# A Helical Minibinder Against a NUDIX Hydrolase

A phenylalanine is the only aromatic residue lining this site on a NUDIX hydrolase from Methylobacterium. It lies beside a largely hydrophobic strand that emerges from an acidic loop. Every structure here, and every gain, loss or tie, is a computational estimate rather than a measurement.

Target sequence: MRDRWIRVRADDCTTASGAVVAPYYVLEFPDFVHVLAIDRSDRVVLVRQYRHGLRGMSLELPGGMMDQAETDILGAAARELREETGFVGGALSYVITLSPEPARYENRLHLVRATDLSVGATSPEATEDIEVLLVPRQEAMRLALSGAIAHAAHVGLLLIGLNAPA

Starting binder: DLDFMLREAREMRRRAAELDSGDEQVEAIRSIIRQFLRLARRAEETGDLENYEASIEYNYKQLRELYDRVFGN

A model of the two together, with the target as the first chain:
């Protein structure tokens, strides 16, 4: 199955013992990029938006899917941050690359830190669909540890980014 | 100042509602006003205004900027 929303590949796998595992379904996506954006008052930028898989609102890091041929992780992070929140990061740095979920996803998930934030020109479409939150660092940590962020990968990214050296 | 921002946002809502609009900017302003009022209500209901203060101020400034651009002074 393949469209702009989902690409599913069915693989035939053979274990080391020779057992056949077929079909094994794999999800094909471009890489994801997410942004830990921190303002001069040490507040973290989060977004809240509807996620149909949860049938509810989800508190998340800004970010999204890289374009199919895109290789500029920092550029993609800057684009996603501005599109979703209106923030422009003056300083961007790579933090880490992880798997979204290694059993079924073959793509990668990249974390970028953005600092020296300023506000760019507001796009009505971006702000219309996505609620932007600025929360103190310690509140962001509490949210990640309490289950208030349902997206497991984003919990990990947030805790890694907030505890990693700049 | 939350009271001030709420009063201003309600006035913006009233003003925007008076326009018959296929205008994309007016519709965007209406949506942003609703988002702001929901954010403020959530902060009040949870009793967590301290942690939401910057979020409220940021969203109010974005709303004010867009409103003034469209409705002009």
């Amino acid at each position: 199955m393949r469209d702009r929303w989902i690409r599913v590949r069915a693989d035939d796998c053979t274990t080391a013992s020779g057992a056949v595992v077929a079909p094994y379904y794999v999800l094909e996506f471009p890489d994801f990029v997410h942004v830990l954006a921190i303002d001069r008052s040490d507040r973290v930028v989060l977004v809240r938006q509807y996620r149909h898989g949860l049938r509810g609102m989800s508190l998340e890091l800004p970010g999204g899917m890289m374009d199919q041929a895109e290789t500029d992780i920092l550029g993609a992070a800057a684009r996603e941050l501005r599109e979703e929140t209106g923030f422009v990061g003056g300083a961007l740095s790579y933090v880490i690359t992880l798997s979204p979920e290694p059993a079924r996803y073959e793509n990668r998930l990249h974390l970028v830190r953005a600092t020296d934030l300023s506000v760019g020109a507001t796009s009505p479409e971006a702000t219309e669909d996505i609620e932007v939150l600025l929360v103190p660092r310690q509140e962001a940590m509490r949210l990640a540890l309490s289950g208030a962020i349902a997206h497991a990968a984003h919990v990990g990214l947030l805790l890694i980014g907030l505890n990693a050296p700049a | 100042d939350l009271d001030f921002m709420l009063r201003e946002a309600r006035e913006m809502r009233r003003r925007a509602a008076e326009l018959d609009s296929g205008d994309e900017q007016v519709e965007a302003i209406r949506s942003i006003i609703r988002q702001f009022l929901r954010l403020a209500r959530r902060a009040e209901e949870t009793g967590d205004l301290e942690n939401y203060e910057a979020s409220i101020e940021y969203n109010y400034k974005q709303l004010r900027e867009l409103y003034d651009r469209v409705f002009g002074n």

The binder's second helix faces the target's loop, Ser123 to Ile130, while its third helix crosses the strand, Glu131 to Pro136. Each variant is compared with its parent, the best design so far. Mutations are always in the binder, and residues numbered above 73 always belong to the target.

## The strand and its surroundings

The first variant has phenylalanine in place of Tyr58 and alanine in place of Glu65. Tyr58 hydrogen-bonds to the target's Thr85 backbone and packs against Phe87, Val119, Val132 and Leu134, while Glu65 only grazes Thr122. Computationally, this binder compares favorably with the starting design, and it becomes the parent. Phe58 keeps Phe87, Val132 and Leu134 as neighbors, and Ala65 makes no lasting contact. The hydroxyl seems dispensable on this nonpolar patch, though either mutation could supply the gain.

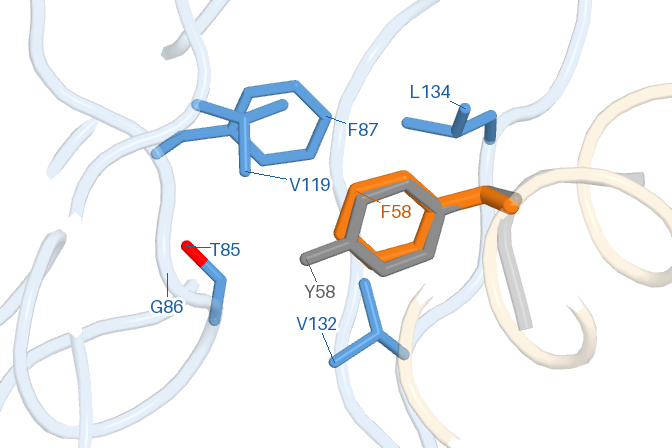
Phenylalanine in place of Tyr58 near Phe87, Val132 and Leu134, with the old side chain gray, the new one orange and target residues blue. These views use one predicted model apiece and draw its polar contacts as dashes; the text counts only contacts that most of the models share.

Next comes histidine in place of Asn59, which hydrogen-bonds to the target's Val132 backbone. In silico, this should lower affinity sharply. No reliable complex emerges, perhaps because the bulkier ring cannot meet the strand as the small amide does.

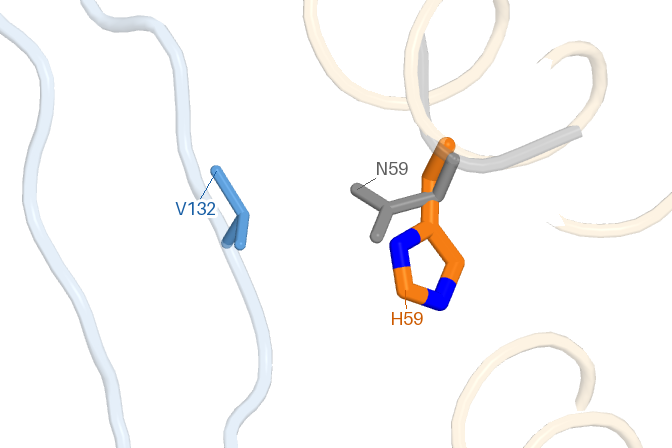
Histidine in place of Asn59, laid onto the parent's pose beside Val132.

Another variant pairs lysine in place of Ser31 with asparagine in place of Gln62. Ser31 bonds to the target's Glu128 backbone, and Gln62 brushes Thr85, Val119 and Thr122. The modelled interaction is preserved, and the parent stays. Lys31 forms a salt bridge with Glu128 and Asn62 bonds to Thr122, but the binder's Gln35 loses its bond to Glu131, so gains and losses may cancel.

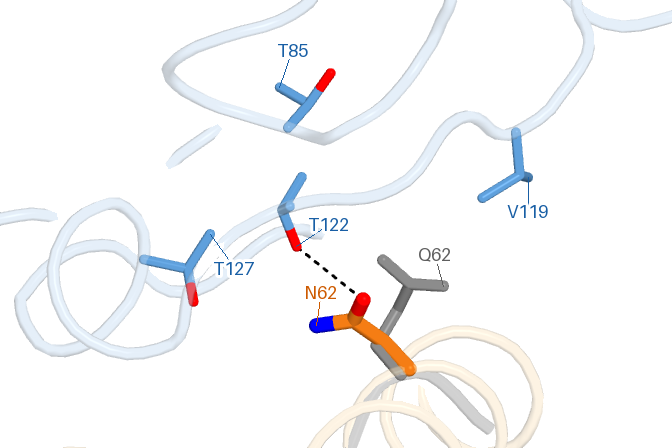
Asparagine in place of Gln62, with Thr85, Val119, Thr122 and Thr127.

Leucine in place of Phe58 changes the residue resting on the target's Phe87, Val132 and Leu134. Applied to the parent, it is predicted to disfavor binding strongly. The binder has no dependable placement, which suggests that hydrophobicity alone cannot substitute for the flat ring.

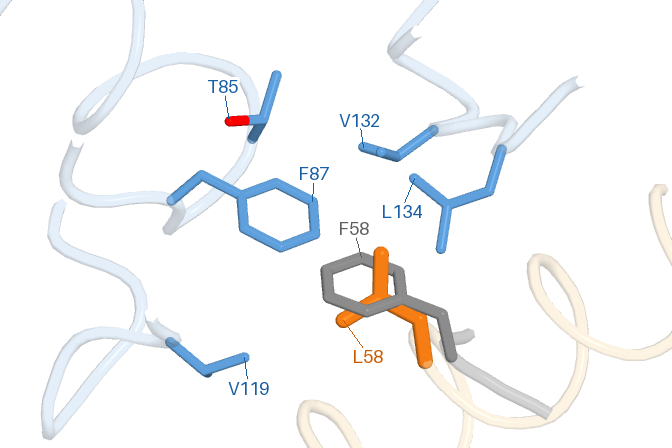
Leucine in place of Phe58, among Phe87, Val132 and Leu134.

## The acidic loop

Tyrosine now stands in place of both Ile32, which packs against the target's Pro124 and Glu128, and Leu66, which packs against Pro124. Predicted affinity worsens. Tyr32 lies against Thr122 and Thr127, Tyr66 hardly reaches Pro124, and the binder's Gln35 loses both backbone bonds. The larger rings may disturb the fit against the loop.

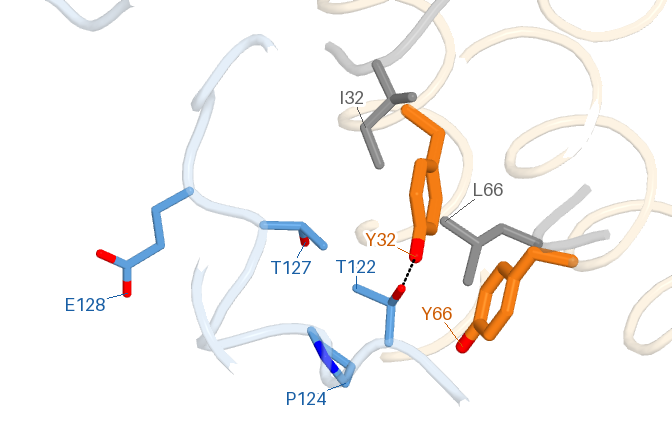
Tyrosines in place of Ile32 and Leu66, with Thr122, Pro124, Thr127 and Glu128.

The next variant has leucine in place of both Gln25 and Arg69. Gln25 skims the target's Pro124 and Glu125, and Arg69 bonds to the Thr122 backbone. Computationally, this binder fares far worse than the parent, with no trustworthy arrangement on the target. Removing polar groups beside an acidic loop is a plausible cause, though the two effects cannot be separated.

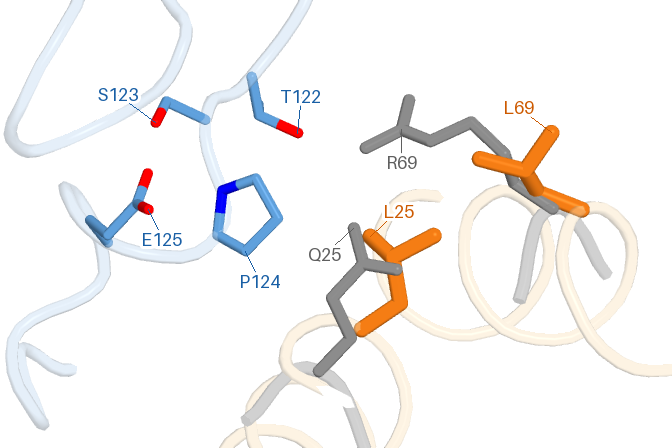
Leucines in place of Gln25 and Arg69, beside Thr122, Ser123, Pro124 and Glu125.

Isoleucine in place of Gln35 accompanies histidine in place of Arg69. Gln35 bonds to the target backbone at Glu128 and Glu131, as Arg69 does at Thr122. In silico, the pair should lower affinity. Ile35 packs along Asp129, Ile130 and Glu131, while His69 has no stable partner. The binder's Arg38 gains salt bridges to Asp129 and Glu131, but these apparently cannot repay the lost backbone bonds and loop packing.

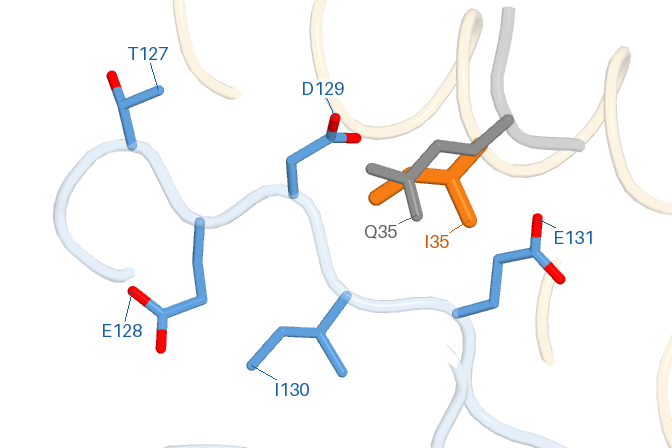
Isoleucine in place of Gln35, along the target from Thr127 to Glu131.

Valine in place of Ile32 comes with phenylalanine in place of Leu39. Ile32 touches the target's Pro124 and Glu128, and Leu39 touches Glu131. In this variant, the modelled interaction is weakened. Phe39 still meets Glu131, but Val32 retains only Pro124, and the binder's Ala28, Ser31 and Gln35 each lose a contact with Glu128. A looser hold on that residue may be responsible.

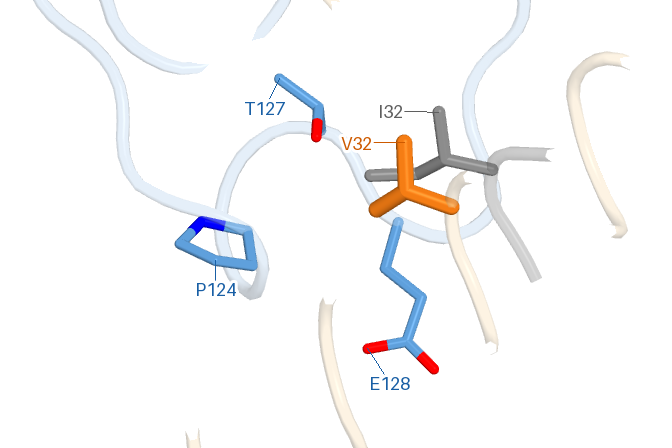
Valine in place of Ile32, with Pro124, Thr127 and Glu128.

Arginine in place of Gln35 alters only the residue bonded to the target's Glu128 and Glu131 backbone. Applied to the parent, it is predicted to favor binding, and it is carried forward. Arg35 bonds to the backbone of Glu128 and Ile130 and packs against Glu131. A long, positively charged hydrogen-bond donor probably suits this stretch of carbonyls and acids.

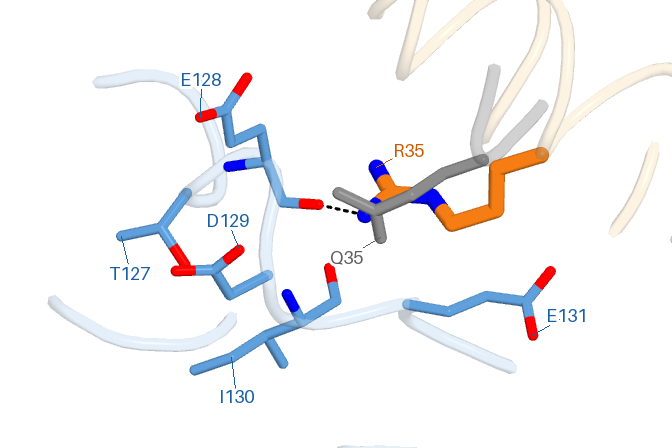
Arginine in place of Gln35, beside Thr127, Glu128, Asp129, Ile130 and Glu131.

## Behind the interface and along its edges

Valine in place of Ile33 shortens a side chain with no regular target contact. Predicted affinity improves, and this variant becomes the parent. Val33 also stays clear of the target, although the binder's Ala28, Tyr52 and Gln62 gain packing against Glu125, Glu139 and Pro124, respectively. The effect is presumably indirect, since no contact at position 33 explains it.

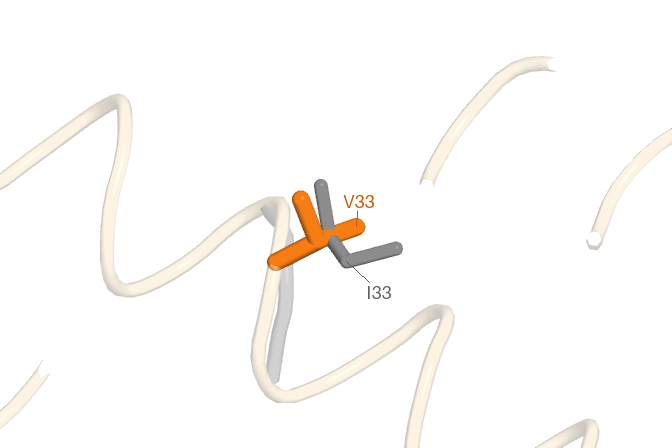
Valine in place of Ile33, with no target residue close enough to draw.

Alanine in place of Asp48 is combined with asparagine in place of Gln62. The binder's Asp48 sits near the target's like-charged Glu139, while Gln62 bonds to Thr122 and touches Pro124. Computationally, this binder compares favorably with the parent and replaces it. Ala48 makes no persistent contact. Asn62 nestles against Pro124, Glu125 and Ala126, with a backbone-to-backbone bond to Ala126. Relieved repulsion and a reseated loop could both contribute, but Asn62 appeared earlier in a neutral pair and cannot be credited alone.

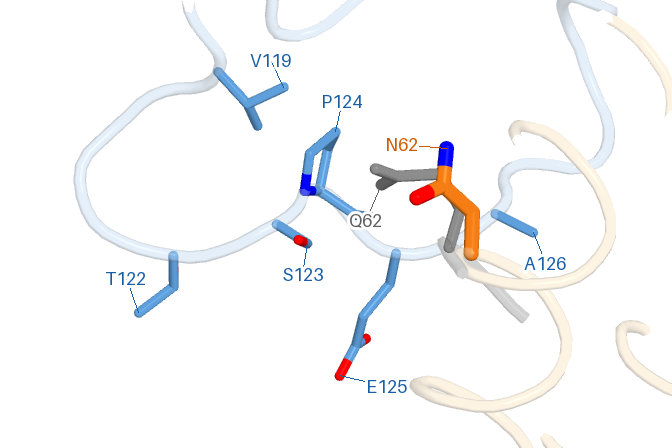
Asparagine in place of Gln62, near Val119 and the stretch from Thr122 to Ala126.

Arginine then goes in place of both Leu39, now packed against the target's Leu133, and Glu45, which has no settled contact. In silico, these mutations should greatly lower affinity. No convincing complex forms. Arg39 would put a charge beside Leu133 and near the target's Arg48, a likely mismatch, although Arg45 may share the blame.

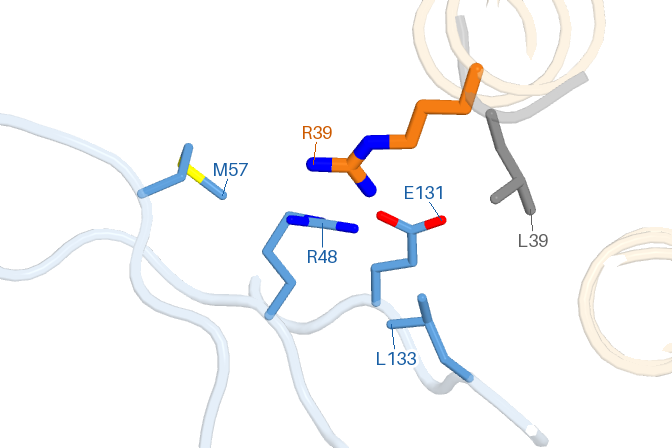
Arginine in place of Leu39, with the target's Arg48, Met57, Glu131 and Leu133.

## The strand and the neighboring helix

Valine in place of Phe58 returns to the contact with the target's Phe87, Val132 and Leu134. In this variant, the modelled interaction is weakened. Val58 keeps Val132 and Leu134 but misses Phe87, again suggesting a need for the ring. The contacts do not explain why leucine, tried in an earlier parent, costs more.

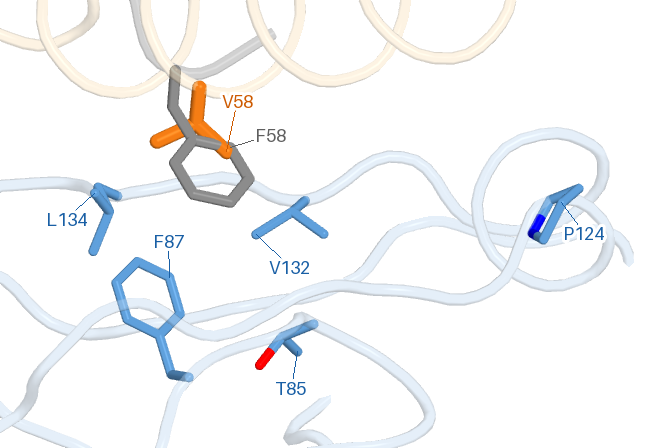
Valine in place of Phe58, with Phe87, Val132 and Leu134.

Phenylalanine in place of Tyr52 removes the hydroxyl from a residue that packs against the target's Val135 and Glu139 and hydrogen-bonds to Glu139. Applied to the parent, it is predicted to disfavor binding strongly. Phe52 holds no contact at all, so the bond probably anchors the ring. The same substitution is tolerated at position 58, where the surroundings are mostly nonpolar.

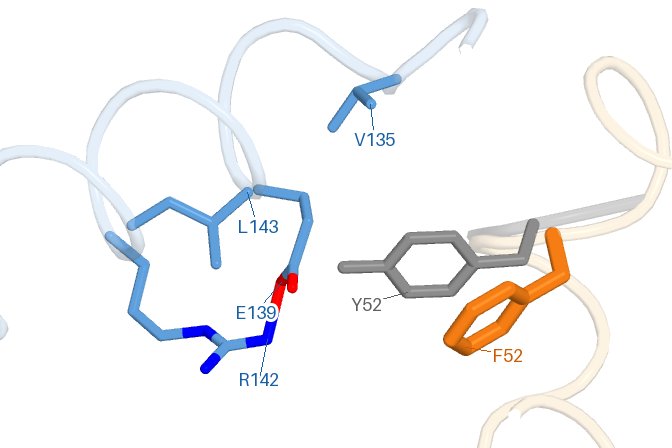
Phenylalanine in place of Tyr52, facing Val135, Glu139, Arg142 and Leu143.

Asparagine in place of Tyr52 joins leucine in place of Asn59, changing the residues bonded to the target's Glu139 and Val132. Predicted affinity worsens greatly, and the binder's position is uncertain. Asn52 may be too short to reach Glu139, and leucine's side chain cannot hydrogen-bond.

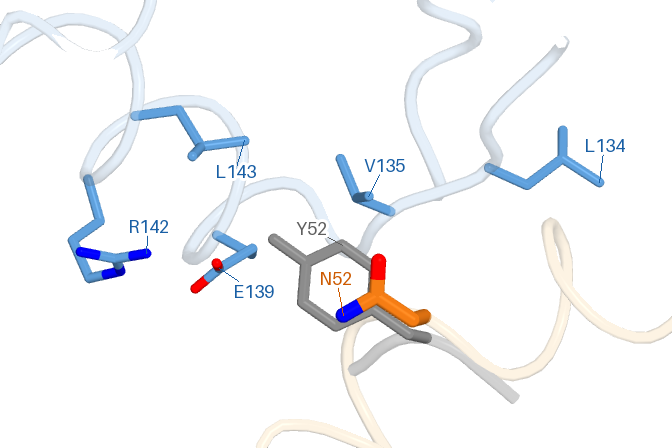
Asparagine in place of Tyr52, laid onto the parent's pose near Val135 and Glu139.

Alanine in place of Tyr52 and tyrosine in place of Asn59 alter the same links to Glu139 and Val132. Computationally, this binder compares very unfavorably with the parent, and no credible complex results. Alanine offers neither ring nor hydroxyl, while Tyr59 probably crowds the strand.

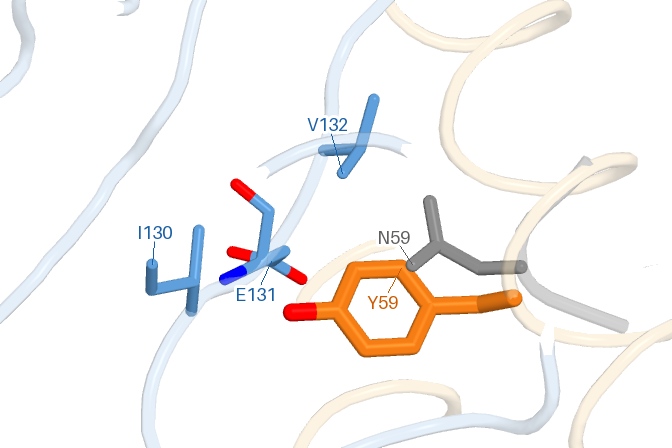
Tyrosine in place of Asn59, laid onto the parent's pose beside Ile130, Glu131 and Val132.

## What the site asks of a binder

The best design carries Val33, Arg35, Ala48, Phe58, Asn62 and Ala65. Its interface is confidently modelled, and it is predicted to bind far better than the starting design.

Final binder: DLDFMLREAREMRRRAAELDSGDEQVEAIRSIVRRFLRLARRAEETGALENYEASIEFNYKNLRALYDRVFGN

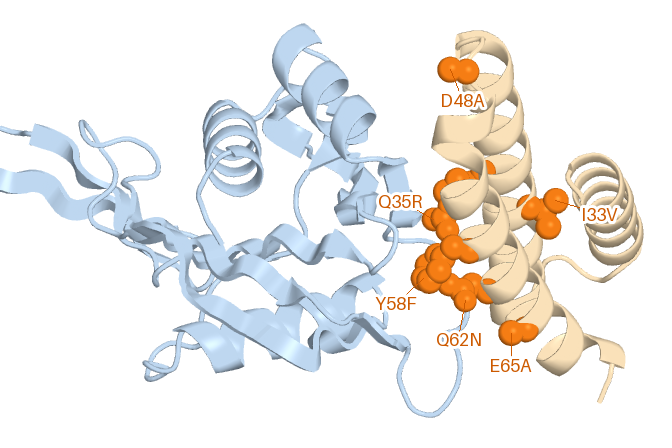
The final complex, with the target pale blue, the binder pale orange and side chains that differ from the start as orange spheres.

Along the strand, the predictions favor an aromatic ring at binder position 58 against the target's Phe87, Val132 and Leu134, asparagine at 59 bonded to the Val132 backbone, and tyrosine at 52 bonded to Glu139. At the acidic loop they favor arginine at 35, with valine at 33 helping indirectly.

Evidence from paired mutations is less certain. It supports isoleucine at 32, leucine at 39, arginine at 69 near the target's Glu125, and uncharged alanine at 48 together with asparagine at 62.

The predictions argue against aliphatic residues at 58, larger side chains at 59 and loss of the hydroxyl at 52. More tentatively, they discourage bulky rings against the loop, nonpolar replacements for its hydrogen-bond donors, and a positive charge beside the target's Leu133.